A binder for this site had to cover exposed hydrocarbon while accommodating the charged groups around it. The target, a DUF2934 domain-containing protein from Paracoccaceae, presented a largely helical surface on which leucine, valine and aromatic side chains lay among lysines and arginines. Nothing was tested at the bench: all structures and effects on binding were model predictions.

Target sequence: MAETKEKTPKTPEQTAMRKAVRLVAYTAWLQDFRANNPDATAEQRKVAWTAAKQGEIRKGRKIIKALKRKGYDLTKPERATEAA

Starting design, a 93-residue minibinder: LAREVAEAAYRTLQEGSEEAIEKFQEKYPPNLPEAFIEYAKEKGKYEEYVKMYKEIYSIFRKHGLAPNTAKVLALTIILAILIIEEKEREAAA

Predicted structure:
């Protein structure tokens, strides 16, 4: 499943996943965009993001999955394991 | 300071919107390093949290993020995770 809706997609995990992916993808893109385009207007930024969004989200999803494999789950974070 | 920045990172994650991310990015990135260090020291887990930060930062770098971008994102991510853990611990008490 490509994490897109088919029937009843409203699991808390899917919602949290989308939010975590967006945080990673947009934060990274925005940092680079503003560094390279310091004079861009909000309208110019929105247009540029709309064009980049699908690719950036794909990259963000890969990053979130890599974080989860290392134990860093933003979608359902586990408690610190140092406590017994 | 540290709690304000950490709470802001958490709220940004929960909102999950471009607007929330933009607002966070305009105000908090200069404060992220100090806020993280202060938060980690307050919890008595500085070495543990620095290890987590370094691992997260490394993952971002391996995925092609520039050094400063990886730093800002890693600090944002770890503070959000730590607030989530704090809230879960408080709810269990």

Binder helices 1 and 2 faced the target stretch from K19 to R34, with helix 2 also reaching R45, W49 and K53. Helix 3 lay along target I63 to Y72, and helix 4 ran across both regions. Each candidate was made from, and compared with, the best design so far.

The first candidate changed M to R at position 52 and K to S at position 62, both in helix 3. M52 had rested against target Y72, while K62 had no persistent partner. The pair was predicted to be neutral and was not kept. R52 still met Y72, plausibly because arginine's aliphatic stem can stand in for methionine, and S62 stayed unengaged.

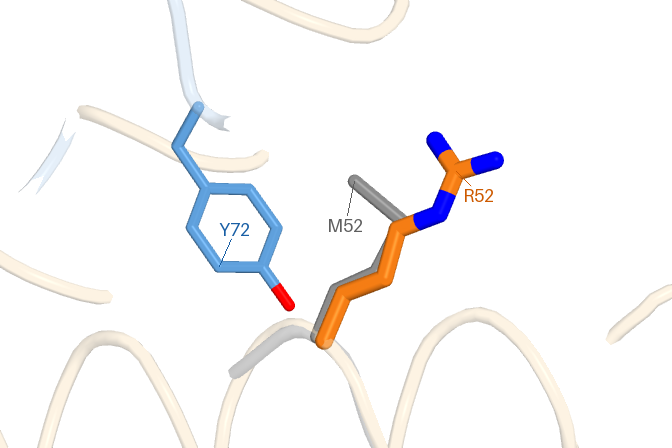
M to R at position 52 beside target Y72, with the old side chain gray, the new one orange and target residues blue. Throughout, dashed lines are the polar contacts of just the one model drawn; only those that persist from model to model count as bonds in the text.

The next changed E to Y at position 18 and E to D at position 55. E18 had formed salt bridges with target R22 and K53, touched Y26 and hydrogen-bonded to W49; E55 had contacted target K70 and hydrogen-bonded to Y72. This candidate performed comparably in silico and was set aside. Y18 lay against R22, Y26 and W49, keeping the hydrogen bond, so aromatic packing may have offset the lost salt bridges. The shorter D55 retained only Y72.

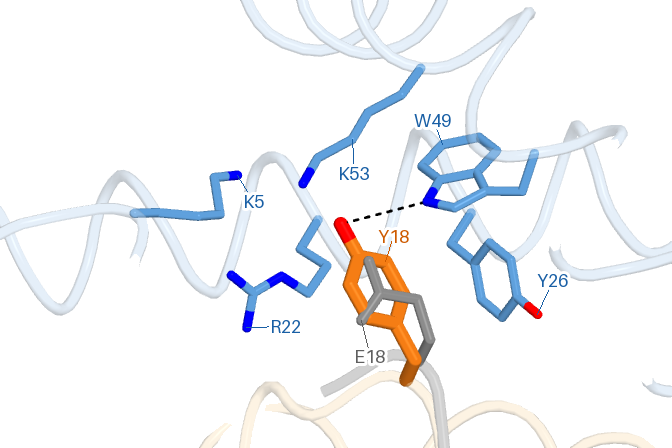
E to Y at position 18, with target R22, Y26, W49 and K53.

A to L at position 9, a helix 1 site with no regular target contact, was combined with M to R at position 52, the neighbor of target Y72. The predicted effect was neutral, so neither was retained. L9 found no partner and R52 again met Y72, leaving the interface chemistry much as before.

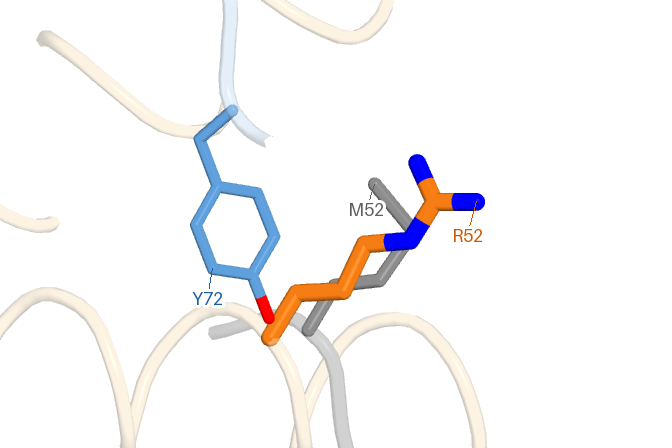
M to R at position 52, next to target Y72.

E to D at position 26 shortened the helix 2 acid that paired with target R34. Predicted binding was essentially unchanged, and the starting design stood. D26 preserved the salt bridge, suggesting that the flexible arginine could accommodate either length.

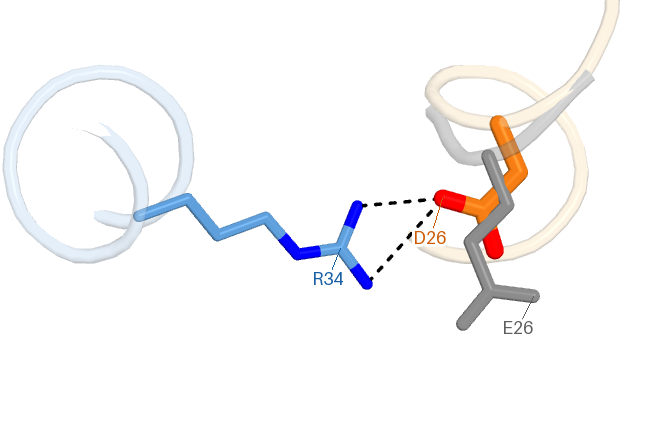
E to D at position 26, with target R34.

Another candidate changed P to V at position 29 and F to L at position 60. P29, in helix 2, had no lasting contact, whereas F60, in helix 3, had leaned on target I63 and L67. It outperformed the starting design in silico and became the best design so far. V29 only grazed target Q31, and L60 kept I63 but not L67. Elsewhere, binder T76 gained target L23, while binder I77 lost it and E18 lost its bridge to target R22. Removing proline may have regularized the helix, or leucine may have fitted better; the two edits were never separated.

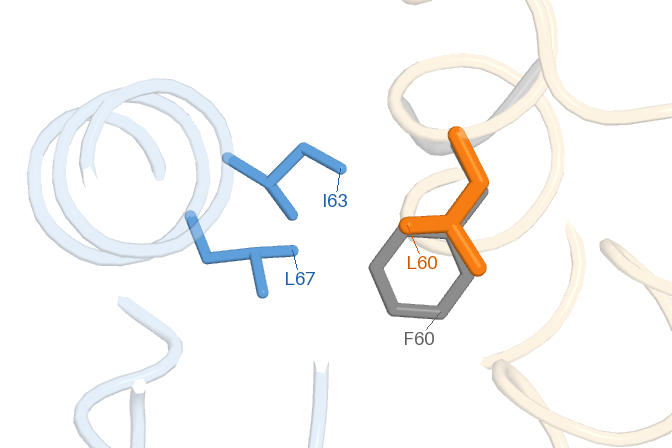
F to L at position 60, with target I63 and L67.

L to Y at position 65 altered a loop residue that sat against target A28. The edit was predicted to be neutral and was dropped. Y65 reached target I63 as well as A28, so there appeared to be room for a ring, though little reward for it.

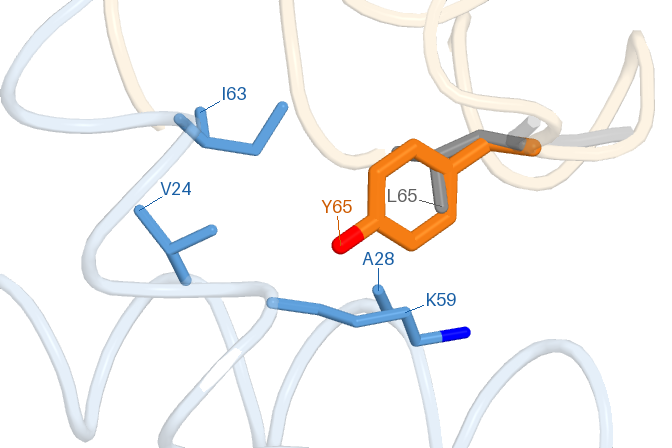
L to Y at position 65, among target V24, A28, K59 and I63.

E to D at position 26, the partner of target R34, was then paired with A to M at position 66, a loop residue clear of the target. The model registered no real difference, and the pair was discarded. D26 held the salt bridge with less packing, and M66 merely brushed target D32, whose carboxylate offers little to a nonpolar chain.

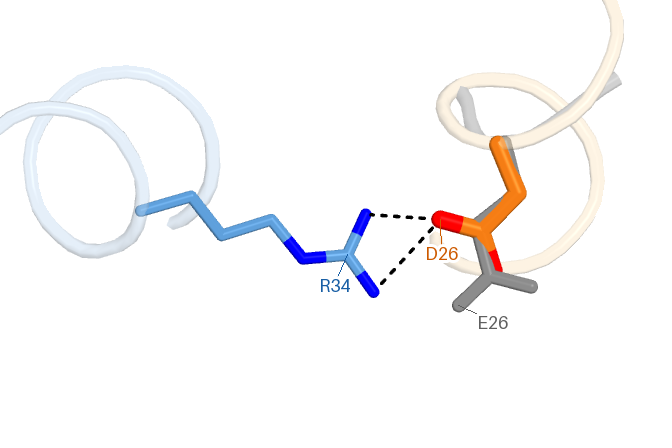
E to D at position 26, facing target R34.

E to A at position 18 accompanied Q to R at position 25. E18 had engaged target Y26 and W49; Q25 had touched target L30 and hydrogen-bonded to the T27 backbone. In silico the candidate matched the best design so far without replacing it. A18 kept only Y26, suggesting that the W49 bond was dispensable. R25 lay along L30 and R34 and hydrogen-bonded to target Q31, gains perhaps offset by the like charge of R34.

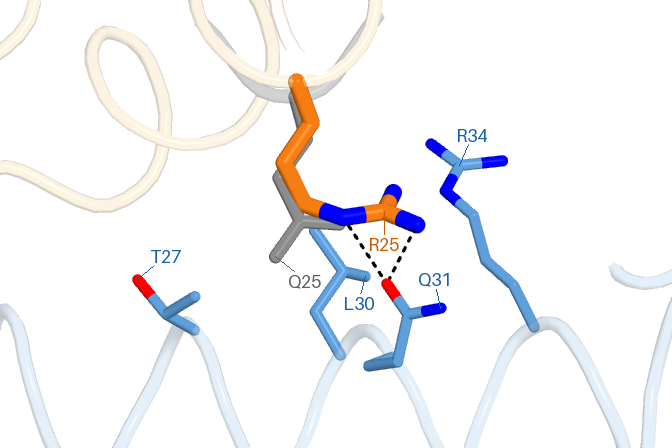
Q to R at position 25, with target T27, L30, Q31 and R34.

A further candidate changed E to D at position 26, opposite target R34, and H to N at position 63, where the histidine had touched target I63. Together they were predicted to be neutral and were not adopted. Both pairings survived, which suggested that smaller side chains of similar polarity sufficed.

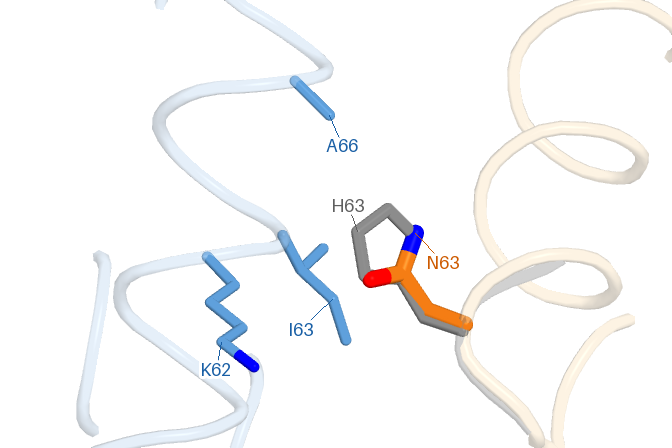
H to N at position 63, near target K62, I63 and A66.

L to S at position 1 replaced the binder's N-terminal residue, which had no stable contact with the target. The edit was predicted to be strongly beneficial and was carried forward with V29 and L60. S1 also stayed away from the target, although binder T69, in helix 4, regained a hydrogen bond to target D32 and packed against it. Serine can cap a helix and suits solvent better than leucine, but the contacts did not explain so large a gain.

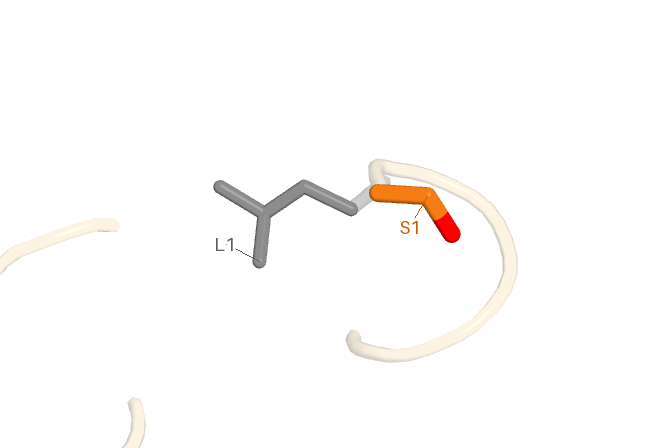
L to S at position 1, with no target residue near enough to be drawn.

E to D at position 55 was next combined with I to W at position 81, in helix 4. E55 had contacted target K70 and Y72, and I81 had covered target Y72 and L74. The prediction was neutral, and both edits were left behind. D55 kept its hydrogen bond to Y72 but lost K70, while binder E85 gained a salt bridge to target K76. W81 met the same partners as isoleucine, so its extra bulk apparently added little.

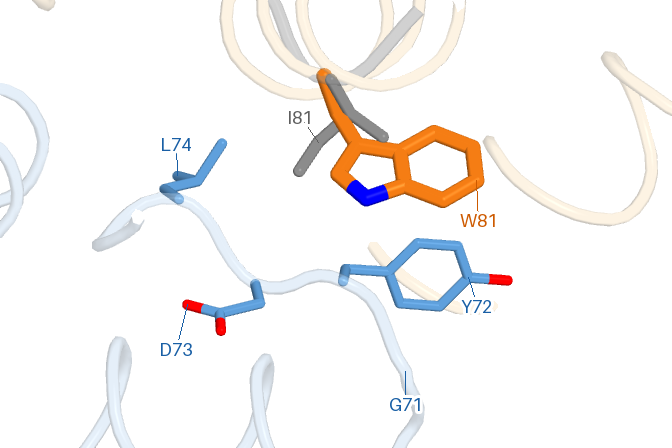
I to W at position 81, beside target G71, Y72, D73 and L74.

Y to D at position 10 came with L to Q at position 73. Y10, in helix 1, had only skimmed target E78, whereas L73, in helix 4, had nestled against target V24 and T27. The candidate underperformed in silico and was rejected. D10 formed a salt bridge with target R79, and Q73 touched V24 and hydrogen-bonded to its backbone, but its contact with T27 was gone, as was the bond from binder T69 to target D32. An amide probably suited this nonpolar patch poorly, although removing the tyrosine could also have contributed.

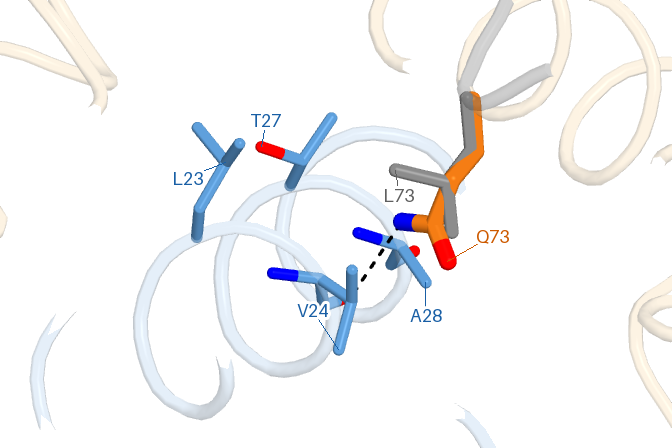
L to Q at position 73, with target L23, V24, T27 and A28.

The following candidate changed E to W at position 18, next to target Y26 and W49, and I to S at position 56, which had lain against target L67 and Y72. It was predicted to be neutral and went no further. W18 spread over target R22, Y26, W49 and K53, while S56 scarcely reached its partners. A gain at one site may have masked a loss at the other.

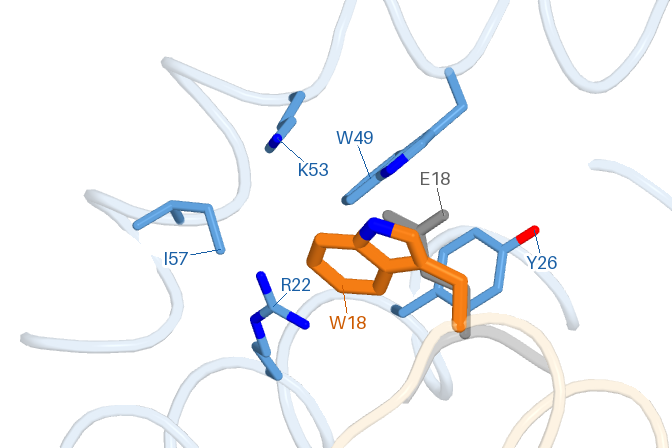
E to W at position 18, among target R22, Y26, W49, K53 and I57.

I to H at position 56 and I to V at position 81 replaced isoleucines that had contacted target L67 and Y72, and Y72 and L74, respectively. This combination was predicted to be deleterious and was not kept. H56 retained both partners, but V81 lost Y72. Since serine had been tolerated at 56 in another pairing, polarity alone was an unlikely cause; an awkward imidazole fit or thinner coverage of Y72 could have been responsible.

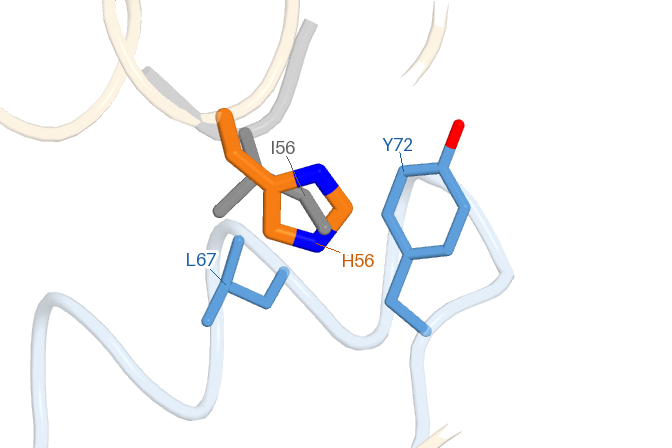
I to H at position 56, with target L67 and Y72.

G to A at position 16 was paired with I to L at position 77. The loop glycine had made a backbone hydrogen bond to target R22, and I77, in helix 4, had touched target L74. Predicted binding stayed level, so the best design so far remained. A16 kept that bond and added target K19, while L77 added target V24. Losses elsewhere, between binder E55 and target K70 and between binder T76 and target L23, may have balanced these additions.

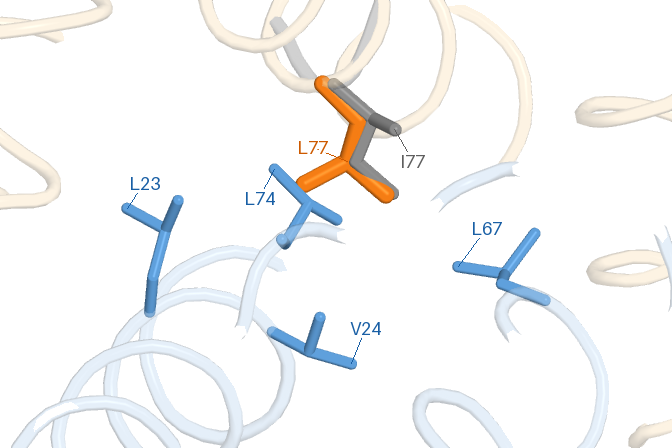
I to L at position 77, with target L23, V24, L67 and L74.

I to E at position 59 introduced an acid where helix 3 met target L67 and K70. The edit proved neutral in silico and was not retained. E59 contacted target A66, L67 and K70 without forming a salt bridge, so its methylenes probably took over the packing role.

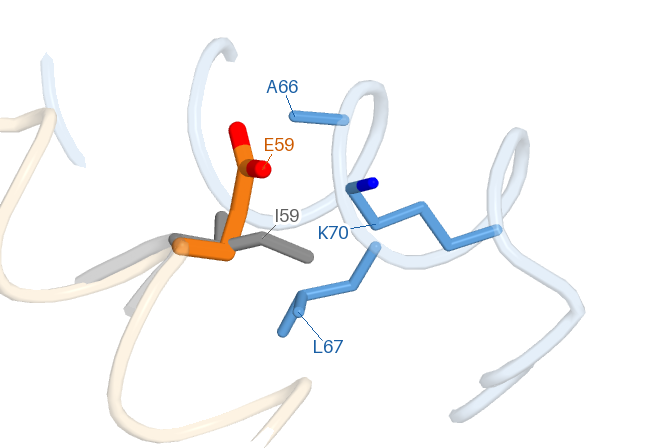
I to E at position 59, beside target A66, L67 and K70.

I to Y at position 77 enlarged the neighbor of target L74. This was predicted to be neutral and was not adopted. Y77 touched target V24, I64, L67, Y72 and L74 and hydrogen-bonded to the Y72 backbone. The contacts did not reveal why such broad coverage brought no advantage.

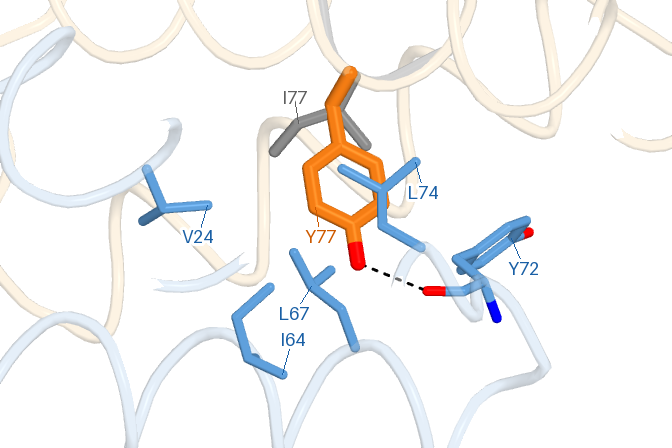
I to Y at position 77, amid target V24, I64, L67, Y72 and L74.

The best design overall carried S1, V29 and L60. It far outperformed the starting design in silico, and its interface was predicted with confidence.

Final sequence: SAREVAEAAYRTLQEGSEEAIEKFQEKYVPNLPEAFIEYAKEKGKYEEYVKMYKEIYSILRKHGLAPNTAKVLALTIILAILIIEEKEREAAA

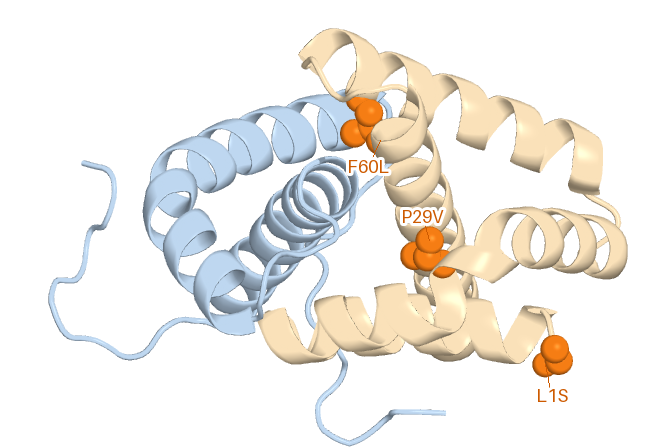
The final complex, with the target pale blue, the binder pale orange and side chains differing from the start as orange spheres.

The predictions favored nonpolar coverage of the target's hydrophobic surface: binder L13 and I21 on target L23, L73 on V24 and T27, L60 on I63, and I56, I77 and I81 across L67, Y72 and L74. Around these, the favored design placed acids at binder positions 22, 26 and 55, facing target R45, R34 and Y72, and a T69 hydrogen bond to target D32, although several of these positions were never varied. Positions 18, 52, 59, 65 and 77 tolerated different chemistry, and extra bulk or contact alone brought no predicted benefit.

The combinations to avoid, on these predictions, were Q73 with D10 and H56 with V81, each of which thinned the nonpolar packing. The model instead preferred V29 together with L60 and, most strongly, serine at the N-terminus, which suggested that the binder's own helices and exposed ends deserved as much attention as its contacts.